Client: The target is the small subunit of bacterial 3-isopropylmalate dehydratase: MTVIGGRVWLFGDDLNTDVIHPPAFYSLDPDKVRRGLFHGYDPDIQPNIRPGDVVVAGRNFGCGSSRETSIRAIKLNGIGAVIAVDFARIFFRNATNNGLPCLTFADADDLARLRTGQRVRVHPEEATLRTEEDETIPLTPPGEFVRRIWAAGGLLELLPRANAPRP

The starting design is a 78-residue minibinder: SEELSEEQIEKFRRIFERVKEMMKEFSNDSEVREFLANFLENKLERLAEHFGDDGPIDPSTEEVEKLREEIKELLEEF

This is the structural model for those sequences.
Amino acid sequence: MTVIGGRVWLFGDDLNTDVIHPPAFYSLDPDKVRRGLFHGYDPDIQPNIRPGDVVVAGRNFGCGSSRETSIRAIKLNGIGAVIAVDFARIFFRNATNNGLPCLTFADADDLARLRTGQRVRVHPEEATLRTEEDETIPLTPPGEFVRRIWAAGGLLELLPRANAPRP
Amino acid sequence: SEELSEEQIEKFRRIFERVKEMMKEFSNDSEVREFLANFLENKLERLAEHFGDDGPIDPSTEEVEKLREEIKELLEEF
């Protein structure tokens, strides 16, 4: 799996999917979907996101109505991973199935060691986050199947090919 | 809601057949089955958006309904 390197965007607890990606931005147009990221929280965040950036959050990230469009918006902005104290279960499965690594802090108190704008490197295989100050923050290792989905870039990429017709 | 094209419907059919094969392979692995079921449930929601209450029934509507029924039957085996 690729190491993710970028700046932290720090959020609190209970960031629901309508705040992450409001329904006004649902569209088949990927540019409209992309522009909607965090518009329900602060519309000035999305224009400043750069590829490789990392979302860091507290408890229950992705709560509320689960929609694949919120995961698409995160990925379209180049967010490489989401690190949180924990995730809503359906959000975690949707993100994983779409190839977005979502890892939890091994120790929830480590959230307090991070700030918006801080540069980090996330190593999904090692389950670590390394700060620009050379500190290592342990993350919870994913289960084997989750790791395989993330490495493949999503569940669709992991599916077996259809059998060839018999002669 | 947005109507699915014939091409999108055929793509969903191919994806569904691939998921069926994986469910057979991992029939005894509850974690794998949870991720596969979640994936299929999302496809059911997308397919449901194809139907309009007032629209005429056409071949693409019948194909979508048939696919939805097959997905629901597979999910009920869990």

How does it sit?

Consultant: Every structure here, like every gain, loss or unchanged result, is a computational estimate. The binder's first helix lays I15, R18, V19 and M22 along target L156, L159 and P160. Its second sets F35 among target F92, R93, T96, F145, V146 and I149, with L36 and F39 against target L155. Each mutant is compared with the reference, the best design so far.

Client: What does I15R do? Binder I15 rests against target L156.

Consultant: It gives a predicted loss. Arginine still reaches that leucine, but binder R18 loses its hydrogen bond to target P160, and V19 leaves target L159. Charge probably suits this nonpolar patch poorly.

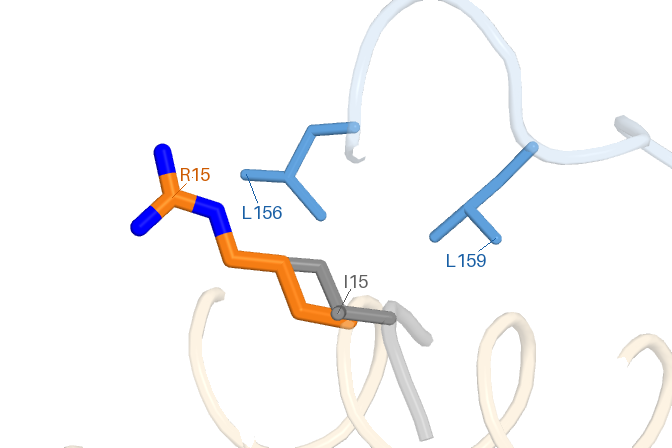
I15R beside target L156 and L159, with the old side chain gray, the new one orange and target residues blue. Throughout, dashed lines are the polar contacts of just the one model drawn; the discussion ignores those that don't recur across predictions.

Client: And E2M with L36P? E2 touches target L28, and L36 target L155.

Consultant: The pair is disfavored by the calculation, and the binder cannot be placed reliably. Proline may disrupt the second helix, though neither swap is isolated.

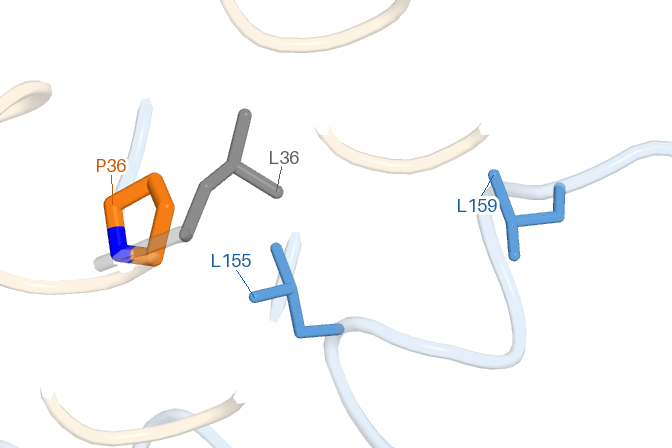
L36P with target L155 and L159.

Client: E34D? The glutamate only grazes target R89 and R93.

Consultant: The predicted effect is neutral. Aspartate forms a salt bridge with target R93, which apparently adds little.

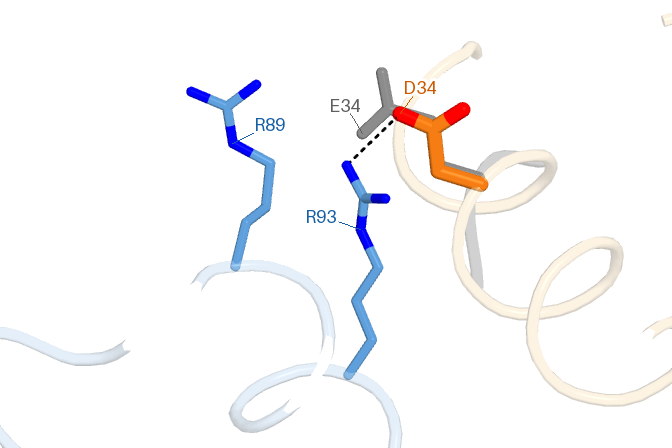
E34D with target R89 and R93.

Client: What about L36F with K43P? L36 meets target L155, while K43 skims target E68.

Consultant: The modelled interface deteriorates sharply, leaving no dependable placement. A mid-helix proline, a crowding ring or both could be responsible.

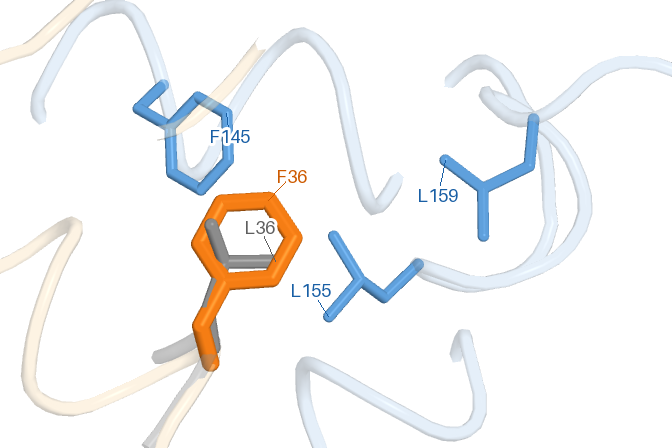
L36F with target F145, L155 and L159.

Client: E21D with E31L? These glutamates brush target P160 and V146, respectively.

Consultant: The prediction hardly moves. D21 still just brushes the proline and L31 finds no lasting partner, suggesting both positions are peripheral.

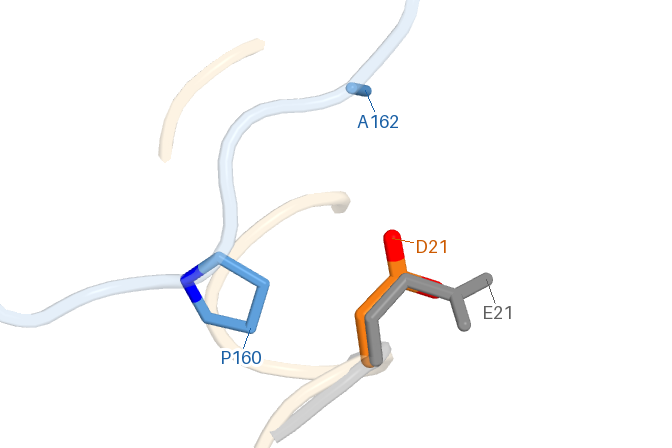
E21D with target P160 and A162.

Client: E21A with N38T? E21 grazes target P160; N38 lies against target R93 and hydrogen-bonds to target N94.

Consultant: This is a predicted gain, and the mutant becomes the reference. T38 leans on target R93 and now hydrogen-bonds to it, while A21 makes no consistent contact. Threonine may fit more snugly, and alanine may steady the first helix, but their shares cannot be separated.

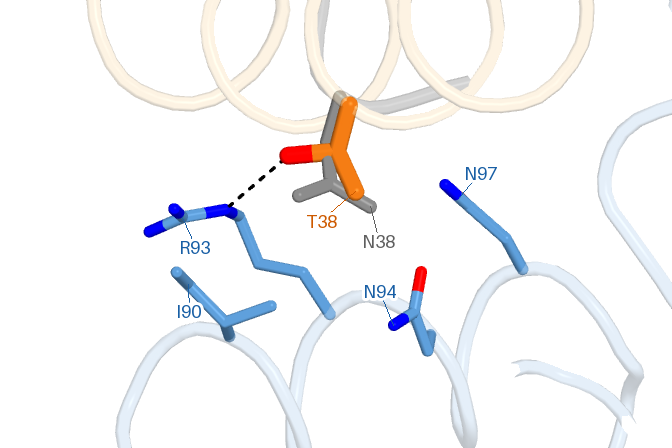
N38T with target I90, R93, N94 and N97.

Client: R18S with F35T? R18 hydrogen-bonds to the backbone of target L156, L159 and P160, and F35 fills the pocket around target F92 and F145.

Consultant: Together they are expected to hurt. The binder shifts, and S18 touches target L159 without those bonds. T35 keeps target F145 and a backbone hydrogen bond to target N97, but loses the rest of the pocket. The missing ring is a plausible cause, though both swaps remove contacts.

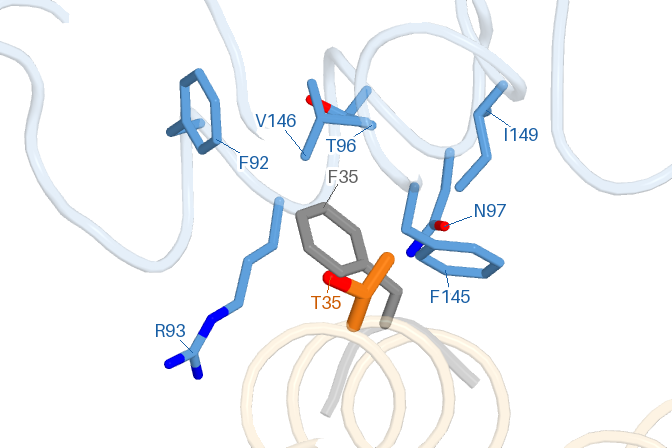
F35T with target F92, R93, T96, N97, F145, V146 and I149.

Client: F39W? F39 sits against target L155.

Consultant: The predicted effect is negative. Tryptophan also reaches target L156, but binder V19 loses target L159, and N42 its hydrogen bond to target E68. The larger ring may displace its neighbours.

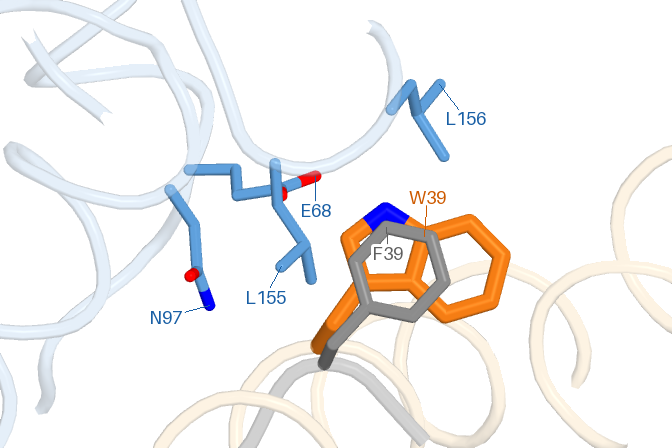
F39W with target E68, N97, L155 and L156.

Client: And E34Q with F39S? E34 skims target R89 and R93, and F39 covers target L155.

Consultant: The calculation disfavors this mutant. Q34 only grazes target R93, and S39 scarcely reaches target N97 and L155. Serine probably leaves the leucine poorly covered, although the other swap may contribute.

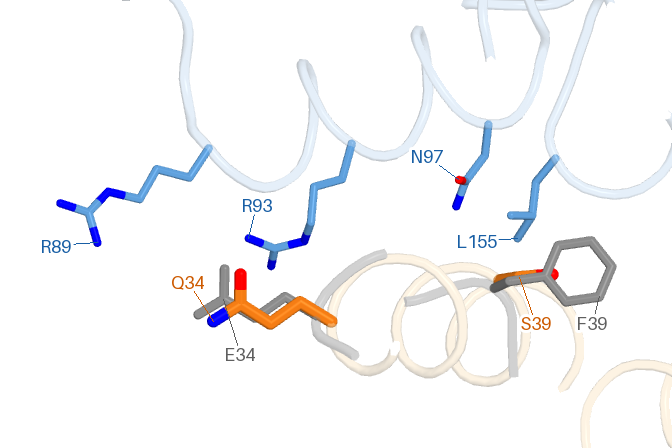
F39S and E34Q with target R89, R93, N97 and L155.

Client: L36I with F39M? Both original residues contact target L155.

Consultant: The modelled interface deteriorates. M39 touches target L155 and L156, but I36 nearly loses L155, and binder R18 and V19 come away from target L159. Both swaps stay nonpolar, so shape seems to matter too.

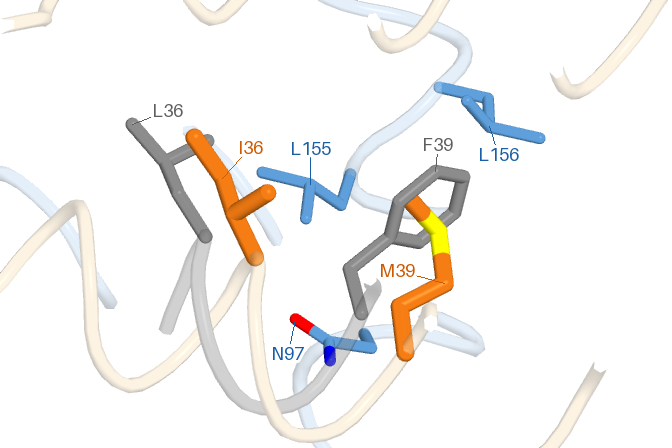
F39M and L36I with target N97, L155 and L156.

Client: L36R alone, replacing the leucine against target L155?

Consultant: That brings a predicted loss. Arginine makes only glancing contact there, and binder I15 and V19 lose target L156 and L159. A charged side chain likely cannot reproduce leucine's close, nonpolar fit.

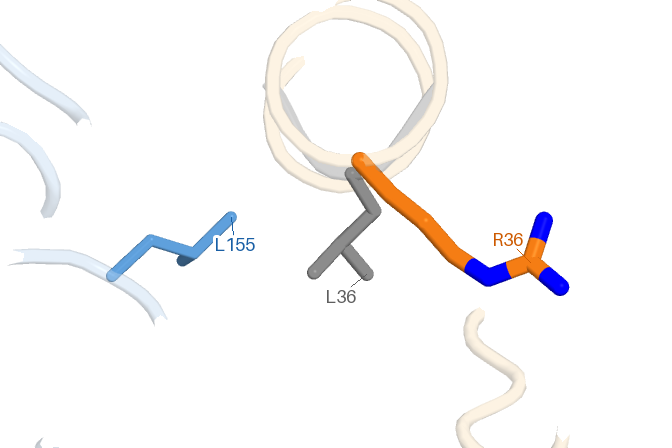
L36R with target L155.

Client: R18L? Besides bonding to the target backbone, R18 touches target L159 and lies near the like-charged target R161.

Consultant: The calculation is indifferent. Leucine gives up the hydrogen bonds and settles against target P160. Nonpolar contact and relief from repulsion may compensate, so arginine appears replaceable.

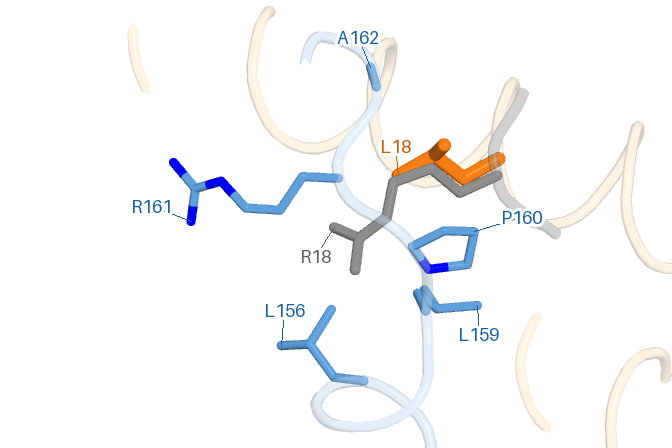
R18L with target L156, L159, P160, R161 and A162.

Client: S5Y? This first-helix serine has no regular target partner.

Consultant: It is favored by the calculation and joins the reference. Tyrosine has no partner either. Elsewhere, binder F39 gains target L159, R46 nears the like-charged target R72, and N42 loses its hydrogen bond to target E68. These contacts offer no clear explanation.

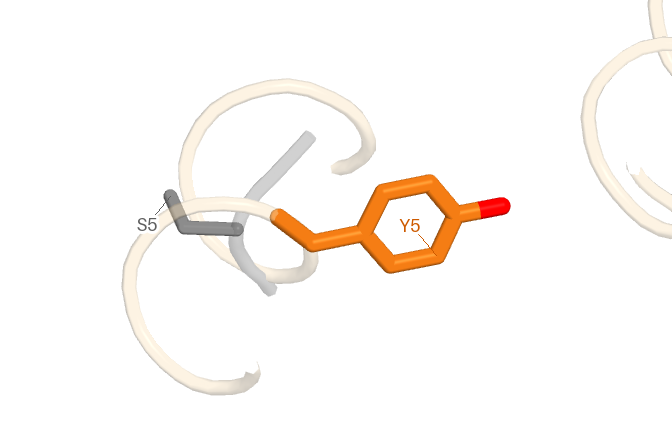
S5Y, with no target residue close enough to draw.

Client: N42A with D53L? N42 now simply rests against target E68, and D53, in a loop, makes no lasting contact.

Consultant: The modelled interface improves, and both swaps are carried forward. A42 still touches target E68, L53 stays clear of the target, and binder I15 loses target L156. Alanine may favor the helix while shedding an underused polar group, but neither swap can be credited alone.

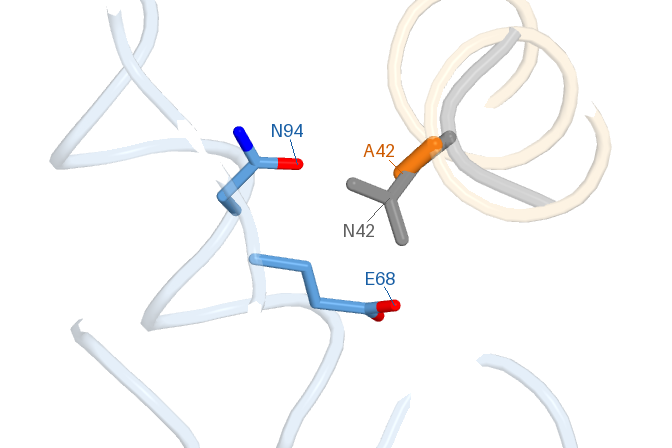
N42A with target E68 and N94.

Client: V19A with F78Y? V19 contacts target L159; the terminal F78 has no settled contact.

Consultant: Neither gain nor loss is predicted. A19 largely lets go of the leucine, and Y78 remains unengaged. Binder I15, M22 and E31 pick up target L156, L155 and F145, respectively, perhaps making up the difference.

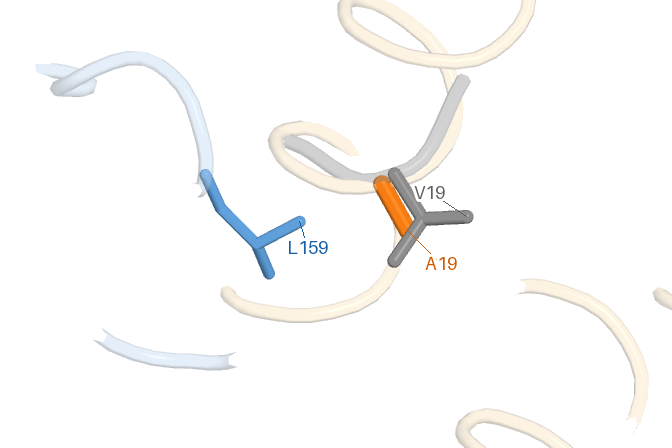
V19A with target L159.

Client: Q8R? The glutamine does not engage the target.

Consultant: It is expected to make little difference. Arginine also stays unengaged, consistent with a position outside the interface.

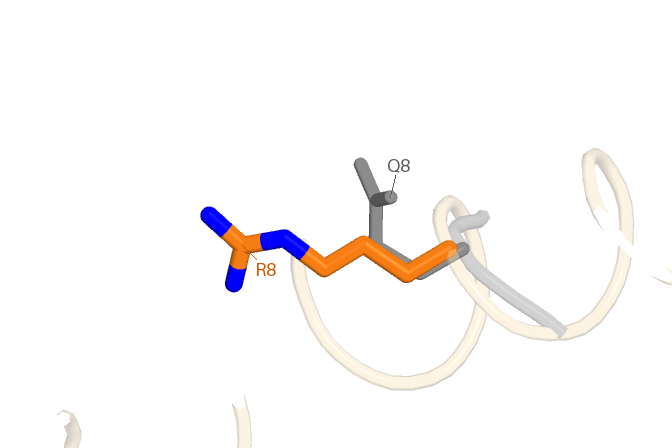
Q8R, with no target residue near enough to show.

Client: E45Q? E45 forms a salt bridge with target R67.

Consultant: The predicted effect is neutral. Glutamine touches that arginine without the charge pairing, while binder R46 gains a salt bridge to target E68, possibly an even trade.

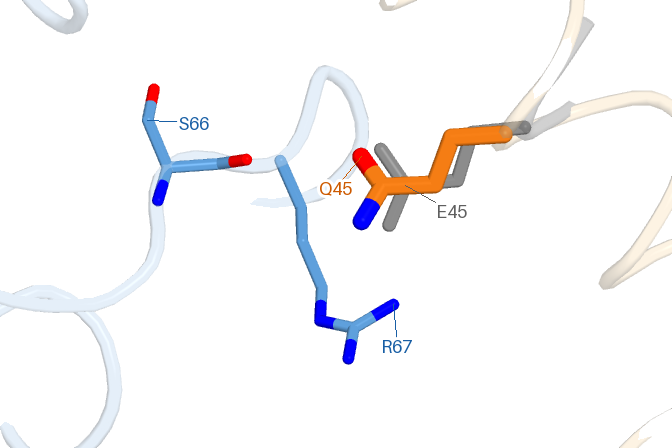
E45Q with target S66 and R67.

Client: Which design comes out best?

Consultant: The one carrying S5Y, E21A, N38T, N42A and D53L, a large predicted gain over the start with a confidently modelled interface: SEELYEEQIEKFRRIFERVKAMMKEFSNDSEVREFLATFLEAKLERLAEHFGLDGPIDPSTEEVEKLREEIKELLEEF

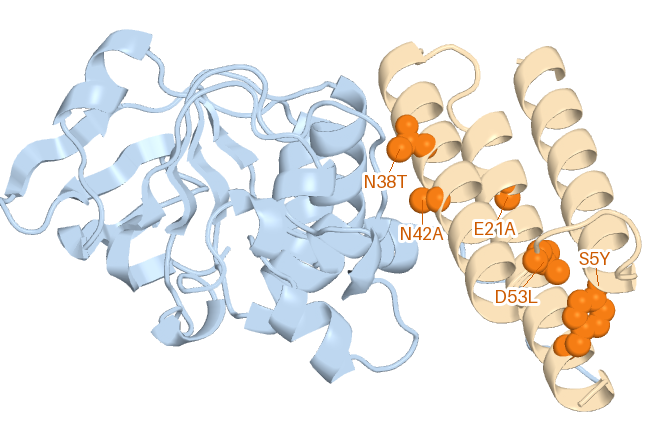
The final complex, with the target pale blue, the binder pale orange and side chains that differ from the start as orange spheres.

Client: So what does this target want from a binder?

Consultant: The predictions favor a well-fitted nonpolar core: binder F35 in the pocket by target F92 and F145, L36 against target L155, and F39 across target L155, L156 and L159. M22 and V32 also cover target F145, though neither is varied here.

Beside that core, the favored design has small residues: T38 hydrogen-bonding to target R93, A42 by target E68 and A21 by target P160, each introduced as part of a pair. Tyrosine at binder position 5 is expected to help, for unclear reasons. Position 18 accepts arginine or leucine, and individual salt bridges at 34 and 45 seem optional.

The calculations argue against arginine at binder positions 15 and 36 and tryptophan at 39. Less directly, since the evidence comes from paired swaps, they discourage shrinking F35 or F39 and putting proline in the second helix.